# Side-chain changes in an antibody Fv against an XRE family transcriptional regulator

The starting design is an antibody Fv that lays its loops across a largely helical surface of an XRE family transcriptional regulator. Every structure and effect described here is predicted, and none comes from measurement.

Target sequence: MLNQALKLTRQFHRMSQAALAEKLSISKSYLSELESGKKIPTIDILERYSATFKVPTSSFLIFSENIATGETAFKPAKKALRIMEWIAESADEEN

Starting design: VH: QVQLVQSGAEVKKPGSSVKVSCKASGGTDIYHLYSWVRQAPGQGLEYLGYIVLLFGFTRYNQKFKGRVTITADKSTSTAYMELSSLRSEDTAVYYCARSEVTDDEVHPFEYWGQGTMVTVSS VL: DVVMTQSPLSLPVTLGQPASISCRSSQSLLKSNGYTNLYWFQQRPGQSPRRLIYKVSNRDSGVPDRFSGSGSGTDFTLKISRVEAEDVGVYYCMQLTHMPFTFGQGTKLEIK

In silico complex, binder last:
């Protein structure tokens, strides 16, 4: 879920992976791995996302399965993901 | 049941700005989208844009780019729409609408505010 | 922008008779996920719009079963099987597939 949220945040702002990787001071390949879920971002990386997109770090942490266990903690992440999917579907494709 | 309560009617001069508020009552859930739609007297509906409450992400109808700004206060479940450089053709009722979210899908435009009349006259 | 064209724009109907409203889009409303984001709204005199039909044919909660939606691609229809006095108002189709979202011009339903 977190990987999907990171990807959709970039796409919503119409940024290429290369452009965002430069802004975050990470490699394009590492960013690609974050978006595919192959790697999990550190808190420092999430803070860089937060500074770049002006979104509280807590908003991204909603998608982290490490915040809590059980159905209650997972439920807010589902609703947040549905919103992100909806805005991606209602926007024309970018990069 | 959620109710969307909008701020009161406004009379404005050309060239000024207006800011309309839309507060959700009865709910504390922050996983919503707020949309703004307007209707000039005797006319149809026109979409202005939306804000995602949780993230503050916005999209605007390009027709209004540069004049419309949509903001939100997550802590109060309140959305705002500001329209600048007002003209007489901006005279309309301005509606907010809220999308509801389930675990499975988004339900756009499920709740509507009562509307706010904005009159632009010299 | 996707243009939504409704027909007719004025619809006088005798109580108890059927009514039909056409909505046509300038582009396909089918998304890659298989959904068609075509919605119908009712605006009674002096009231805010109310969602009637979501995703072409699904009635909202509290909408009488005399209302039905159909269509695909670019051509859509709202039907009222038996018009009642409370159905007076303006009906709008709306597409949510392409930003900006756009409404049809509206169809004013009146009782003869």

Residues are numbered sequentially along each chain, not by an antibody scheme.

CDR-H2 meets a mostly hydrophobic patch. Heavy-chain L54 lies against target I62 and A80, heavy-chain F55 against target V55, S59, F63 and M84, and heavy-chain F57 against target T9, F12, H13 and V55. Heavy-chain L33, Y50 and V106 and light-chain F101 gather around target W86. Polar links include a salt bridge from heavy-chain D29 to target K79 and hydrogen bonds from CDR-H3 to target R82 and from CDR-L1 to target E89.

Each trial alters the current lead, initially this design, and is compared with it.

## Trial 1: heavy-chain F55->I / light-chain M99->Y / light-chain F101->Y

Predicted affinity with these changes declines from that of the current lead. Originally, heavy-chain F55 nestles against target F63 and M84, light-chain F101 meets target W86 and S90, and light-chain M99 grazes that serine. The variant cannot be placed reliably, so its contacts are unknown, and no single change can be blamed.

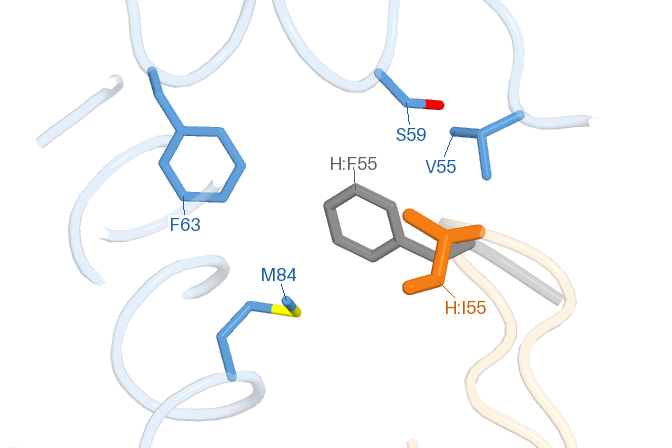
Heavy-chain F55->I overlaid on the earlier pose, with the old side chain in gray, the new in orange and target V55, S59, F63 and M84 in blue. These views use one predicted model apiece and draw its polar contacts as dashes; the text follows the consensus of the predictions, so the two can differ.

## Trial 2: heavy-chain F57->R

The likely effect of heavy-chain F57->R is that binding gets weaker. A ring seated against target T9, F12, H13 and V55 gives way to a flexible, charged side chain, and no dependable binding arrangement emerges. Because the change stands alone, it suggests that this patch prefers a nonpolar ring to a charge that is costly to bury.

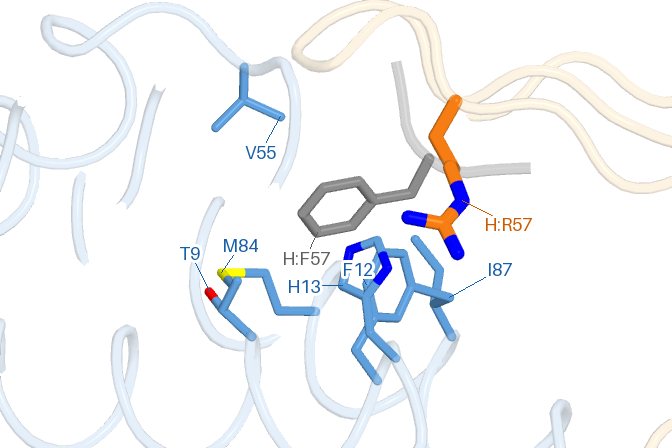
Heavy-chain F57->R among target T9, F12, H13, V55, M84 and I87.

## Trial 3: heavy-chain L54->I

The heavy-chain L54->I variant has modelled binding about on par with the current lead, and is not kept. Isoleucine retains leucine's contact with target I62 but not A80, and heavy-chain D104 loses its backbone hydrogen bond to target R82. The site appears to accept either aliphatic shape.

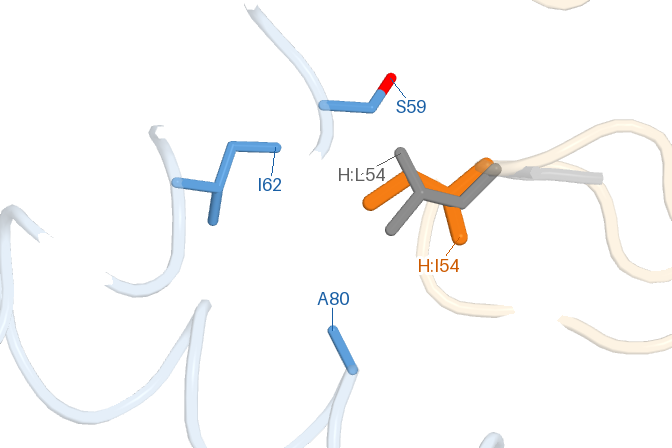
Heavy-chain L54->I beside target S59, I62 and A80.

## Trial 4: heavy-chain F57->H / light-chain T36->N / light-chain F101->Y

Computed affinity for this combination falls below that of the current lead. The smaller, more polar histidine leaves the patch around target F12 for I87, while heavy-chain F55 loses target F63 and heavy-chain R59 loses target F12. Light-chain Y101 keeps target W86 and hydrogen-bonds to S90; light-chain position 36 has no stable contact either way. The disturbance of CDR-H2 plausibly outweighs the new hydrogen bond.

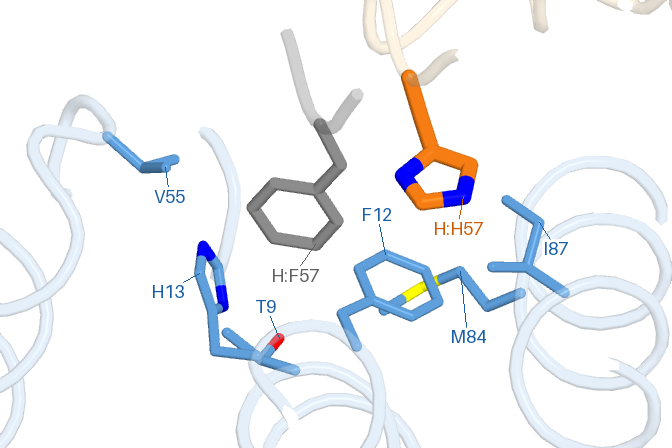
Heavy-chain F57->H with target T9, F12, H13, V55, M84 and I87.

## Trial 5: heavy-chain Y50->M / heavy-chain R59->D / light-chain N33->Y

These changes are expected to weaken binding. Heavy-chain M50 still meets target W86, but heavy-chain D59 gives up arginine's contact with target F12. Light-chain Y33 rests against target E89 without asparagine's hydrogen bond. Removing a positive charge near target R14 apparently does not repay these losses.

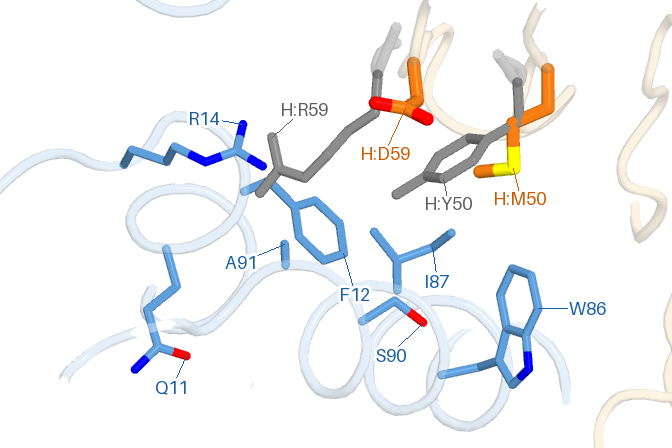
Heavy-chain Y50->M / R59->D near target F12, R14, W86 and I87.

## Trial 6: heavy-chain F55->Y / F57->Q / R59->W

This variant's predicted binding is weaker than that of the current lead. The original residues together cover target F12, V55, F63, M84 and their neighbors, whereas the variant's placement is too uncertain to describe. Added polarity at a hydrophobic patch is a reasonable explanation, though the bulky tryptophan may also contribute.

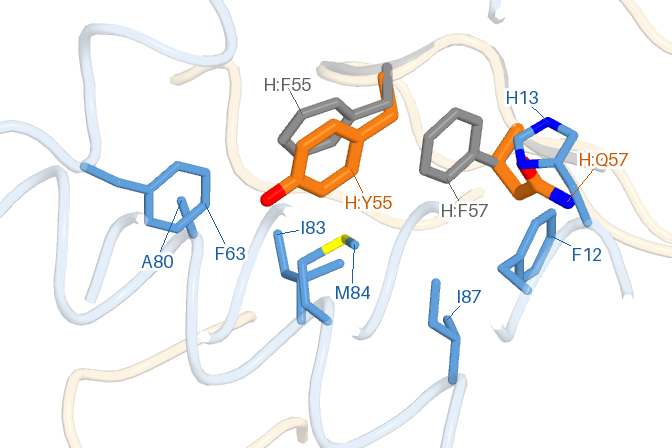
Heavy-chain F55->Y / F57->Q overlaid on the earlier pose, with target F12, H13, F63 and M84.

## Trial 7: heavy-chain D29->S / F57->H / D104->Y

Modelled affinity with these changes drops relative to the current lead. They replace the salt-bridge partner of target K79, the phenyl ring against target F12 and a residue with a backbone hydrogen bond to target R82. No trustworthy pose results, so the cost cannot be divided among them.

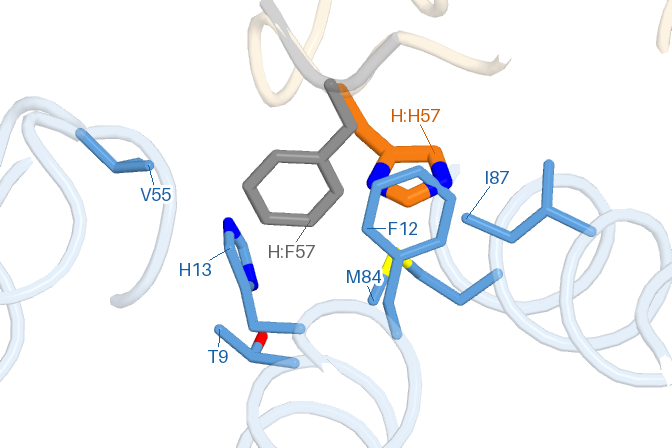
Heavy-chain F57->H overlaid on the earlier pose, with target T9, F12, H13 and V55.

## Trial 8: heavy-chain D104->E / heavy-chain E110->L / light-chain M99->Q

The likely effect of this set is that binding gets neither stronger nor weaker, and the current lead stays. Heavy-chain E104 preserves both the negative charge and the backbone hydrogen bond to target R82. Heavy-chain position 110 still has no steady partner, and light-chain Q99 skims target S90, as methionine does, along with E93. Such modest differences fit the outcome.

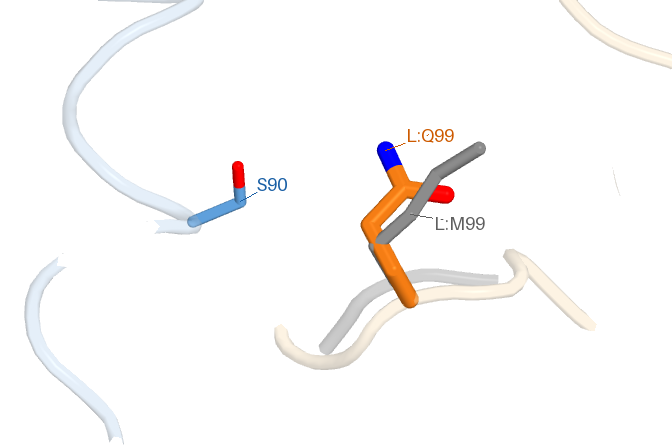
Light-chain M99->Q beside target S90.

## Trial 9: heavy-chain D29->G / heavy-chain F57->Y / light-chain N33->L

This variant is computed to bind more weakly than the current lead. Glycine forfeits the salt bridge to target K79, and leucine touches target E89 without a hydrogen bond. Heavy-chain Y57 shifts to target I87, as histidine does in trial 4, and its neighbors again lose target F63 and F12. Even an added hydroxyl may suit this patch poorly, although the other changes cloud that inference.

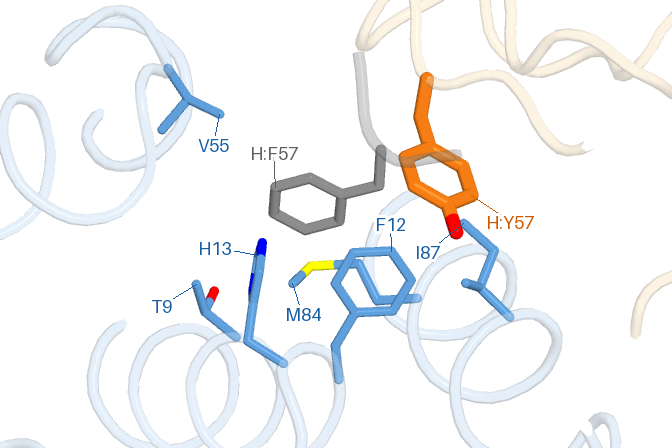
Heavy-chain F57->Y among target T9, F12, H13, V55, M84 and I87.

## Trial 10: heavy-chain D103->R / V106->Q / P108->L

Predicted affinity here shows no real departure from the current lead, and the changes are not kept. Heavy-chain positions 103 and 106 surrender most of their hold on target K78, R82 and W86. In exchange, heavy-chain L108 and V101 settle against target W86, and heavy-chain E105 forms a salt bridge with target R82. CDR-H3 seems able to trade one set of contacts for another.

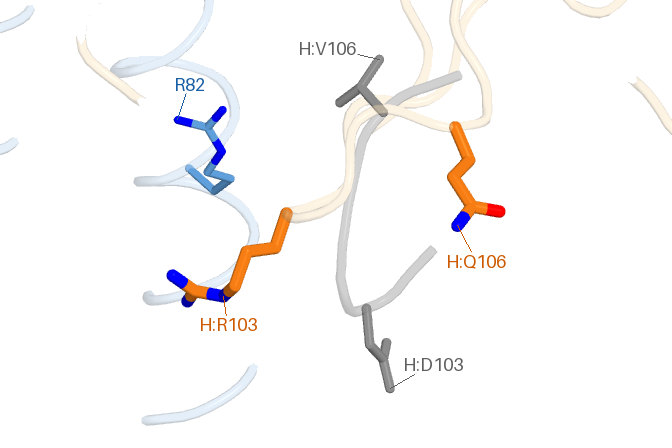
Heavy-chain D103->R / V106->Q near target R82, with the old binder overlaid on the new pose.

## Trial 11: heavy-chain F57->H / heavy-chain D104->Y / light-chain M99->Y

The expected effect of this combination is weaker binding. The original residues contact the target at the F12 patch, R82 and, lightly, S90, respectively, but the variant has no reliable placement. Every variant so far that replaces heavy-chain F57 fares worse, which casts suspicion on the histidine without isolating it.

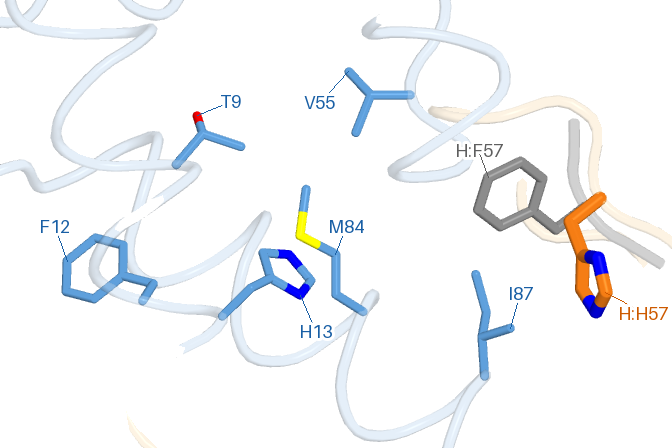
Heavy-chain F57->H beside target T9, F12, H13 and V55.

## Trial 12: light-chain M99->K

The light-chain M99->K variant has predicted binding roughly level with the current lead, and is set aside. Lysine lies more fully against target S90 than methionine does. This position probably sits at the rim, where a charged tip can remain in water.

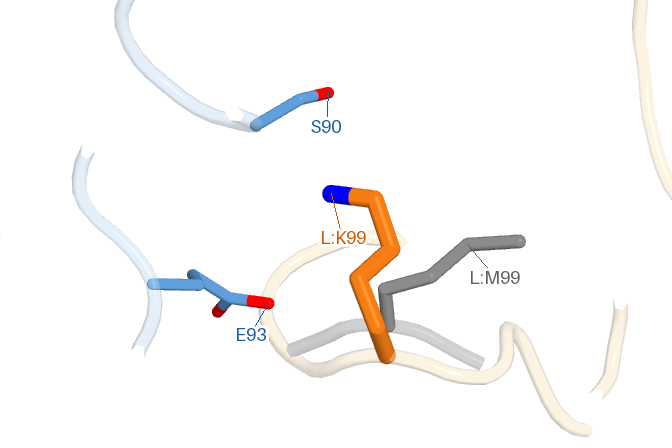
Light-chain M99->K with target S90 and E93.

## Trial 13: light-chain K31->I

Computed affinity with light-chain K31->I is essentially unchanged, so the starting design remains the current lead. Isoleucine stays against target E89 but loses lysine's hydrogen bond to its backbone. New contacts from heavy-chain V106 to target I83 and from light-chain L96 to target W86 may compensate.

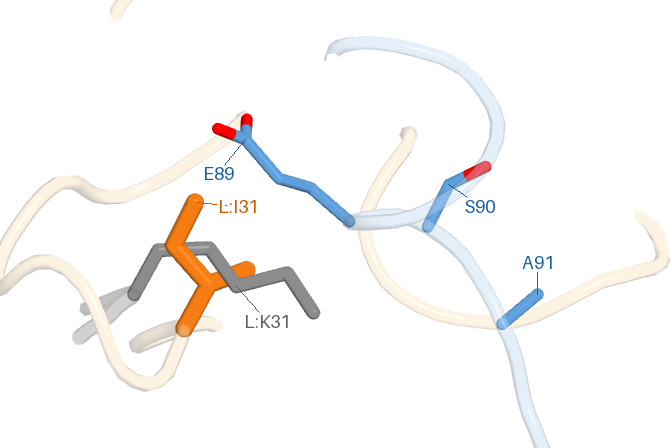
Light-chain K31->I near target E89, S90 and A91.

## Trial 14: heavy-chain T102->S / light-chain L96->K / light-chain M99->K

The predicted effect of these changes is that binding gets far stronger, and the variant becomes the current lead. Light-chain K96 lies against target W86, which leucine only brushes; lysine's long hydrocarbon stem can suit an aromatic face. Light-chain position 99 shifts its faint contact from target S90 to I87, and heavy-chain S102 drops threonine's faint contacts with target K79 and R82.

CDR-H2 also resettles. Heavy-chain V52 moves from target I87 to M84, heavy-chain L54 gains target F63, and heavy-chain F57 gains target F53, while CDR-H1 loses contacts with target K79 and W86. This reseating may underlie the gain. Since light-chain M99->K alone is neutral, at least one of the other changes seems necessary.

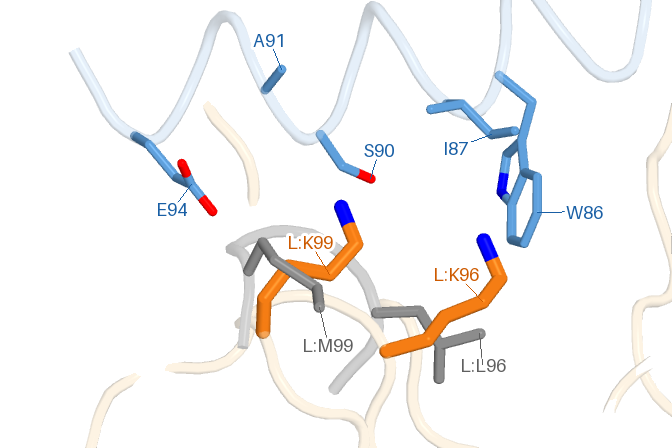
Light-chain L96->K / M99->K with target W86, I87, S90, A91 and E94.

## Trial 15: heavy-chain E110->A

The heavy-chain E110->A variant has stronger modelled binding than the current lead, and replaces it. Neither side chain makes a steady target contact, so direct contacts do not explain the gain. Elsewhere, heavy-chain T28 reaches target P76 and heavy-chain L33 reaches target I87, although light-chain K99 nears the like charge of target R14 and heavy-chain D104 loses its bond to target R82. The effect is presumably indirect, and may involve more than charge, since leucine here brings no gain within trial 8.

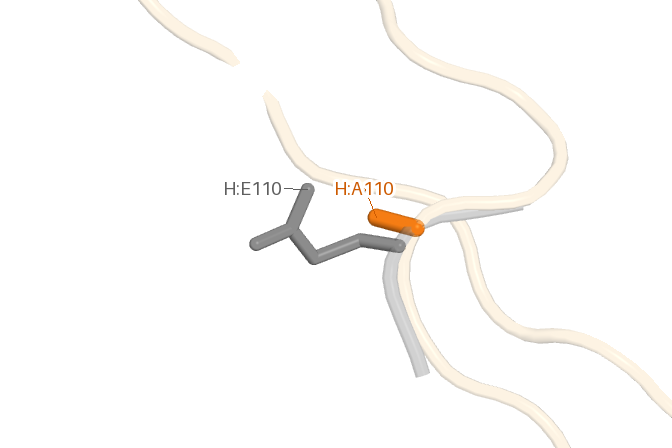
Heavy-chain E110->A, with no target residue near enough to draw.

## Trial 16: heavy-chain F55->W

Predicted affinity with heavy-chain F55->W declines from the current lead, so phenylalanine stays. In that lead it contacts target F60, F63 and M84. Tryptophan keeps the latter pair but exchanges target F60 for V55 and A80, and heavy-chain L54 loses its packing and backbone hydrogen bond with target S59. The larger ring may push the neighboring backbone out of position.

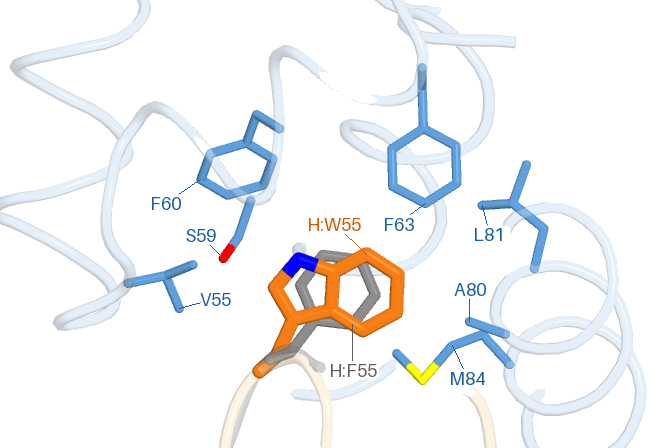
Heavy-chain F55->W among target V55, S59, F60, F63, A80 and M84.

## Trial 17: heavy-chain L54->I / heavy-chain S102->D / light-chain K99->I

These changes are expected to strengthen binding, and all are carried forward. Heavy-chain I54 keeps target F63 and the backbone hydrogen bond to S59, while shifting its packing from target S59 to I62. Light-chain I99 rests against target S90 and removes a positive charge near target R14. Heavy-chain position 102 still lacks a steady partner, but heavy-chain D104 regains its backbone hydrogen bond to target R82. Better fit and reduced repulsion may both contribute, though no change is isolated.

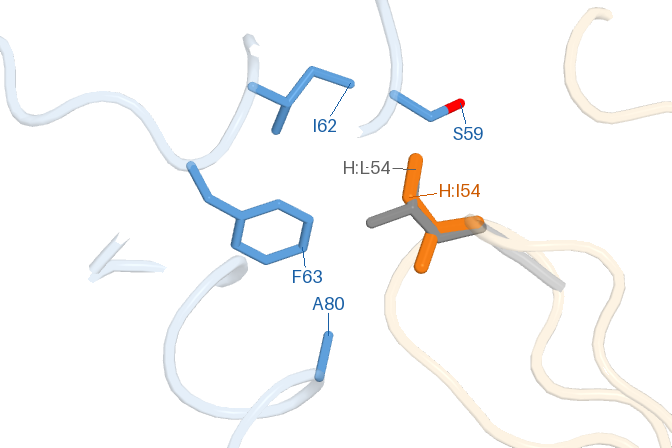
Heavy-chain L54->I with target S59, I62, F63 and A80.

## Trial 18: heavy-chain R59->E

The heavy-chain R59->E variant has far weaker predicted binding than the current lead, and is discarded. Arginine lies against target F12 and hydrogen-bonds to its backbone, despite the nearby positive charge of target R14. Glutamate forms a salt bridge with that R14 but abandons F12. Heavy-chain F57 also loses target F53, and heavy-chain T28 loses target P76. As with aspartate in trial 5, complementary charge appears to be worth less than arginine's fit.

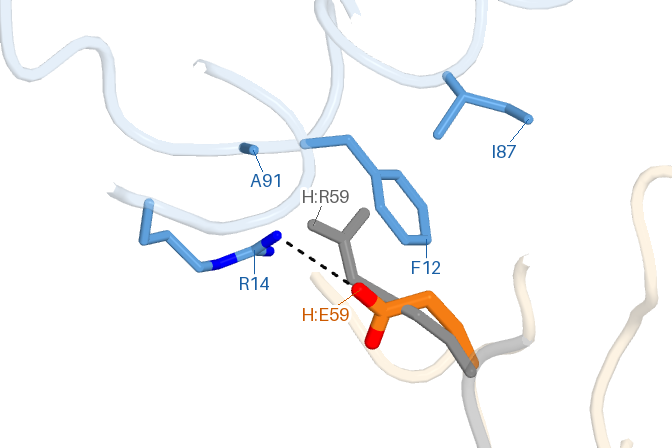
Heavy-chain R59->E near target F12, R14, I87 and A91.

## The resulting design

The best design overall comes from trial 17, and its predicted binding is far stronger than that of the start. It carries heavy-chain L54->I / T102->D / E110->A and light-chain L96->K / M99->I, and its interface is modelled with confidence.

Final design: VH: QVQLVQSGAEVKKPGSSVKVSCKASGGTDIYHLYSWVRQAPGQGLEYLGYIVLIFGFTRYNQKFKGRVTITADKSTSTAYMELSSLRSEDTAVYYCARSEVDDDEVHPFAYWGQGTMVTVSS VL: DVVMTQSPLSLPVTLGQPASISCRSSQSLLKSNGYTNLYWFQQRPGQSPRRLIYKVSNRDSGVPDRFSGSGSGTDFTLKISRVEAEDVGVYYCMQKTHIPFTFGQGTKLEIK

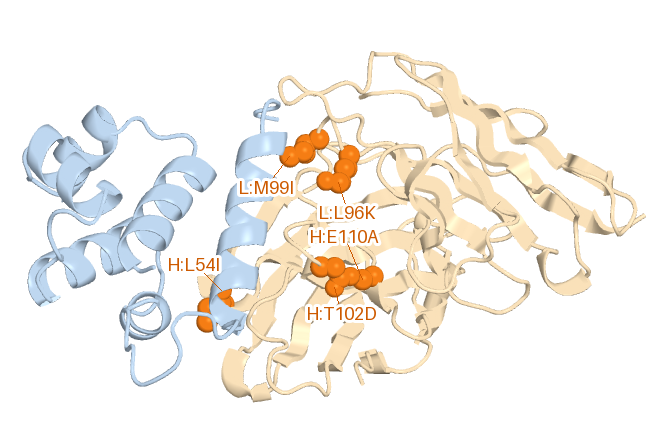
The whole final complex, with the target in pale blue, the binder in pale orange and side chains that differ from the start as orange spheres.

## What this target wants from a binder

The predictions favor a closely fitted hydrophobic CDR-H2. Phenylalanine at heavy-chain 57 covers target T9, F12, H13, F53, V55 and M84, and phenylalanine at heavy-chain 55 meets target F60, F63 and M84. Heavy-chain 54 suits leucine or isoleucine, with a backbone hydrogen bond to target S59. Heavy-chain 59 favors arginine, which can both lie against target F12 and bond to its backbone.

Around target I83 and W86, the predictions allow more variety. The best design covers this helix with heavy-chain V101, V106 and P108 and light-chain K96 and F101, and places uncharged light-chain I99 at target S90. Polar links to target K79, R82 and E89 complete the interface, though some can be traded without a predicted cost. Alanine is favored over glutamate at heavy-chain 110, apparently indirectly.

The predictions argue against charged or more polar replacements at heavy-chain 57, a larger ring at heavy-chain 55 and an acid at heavy-chain 59. A new hydrogen bond or salt bridge is not expected to help when it costs the packing around target F12 and F63.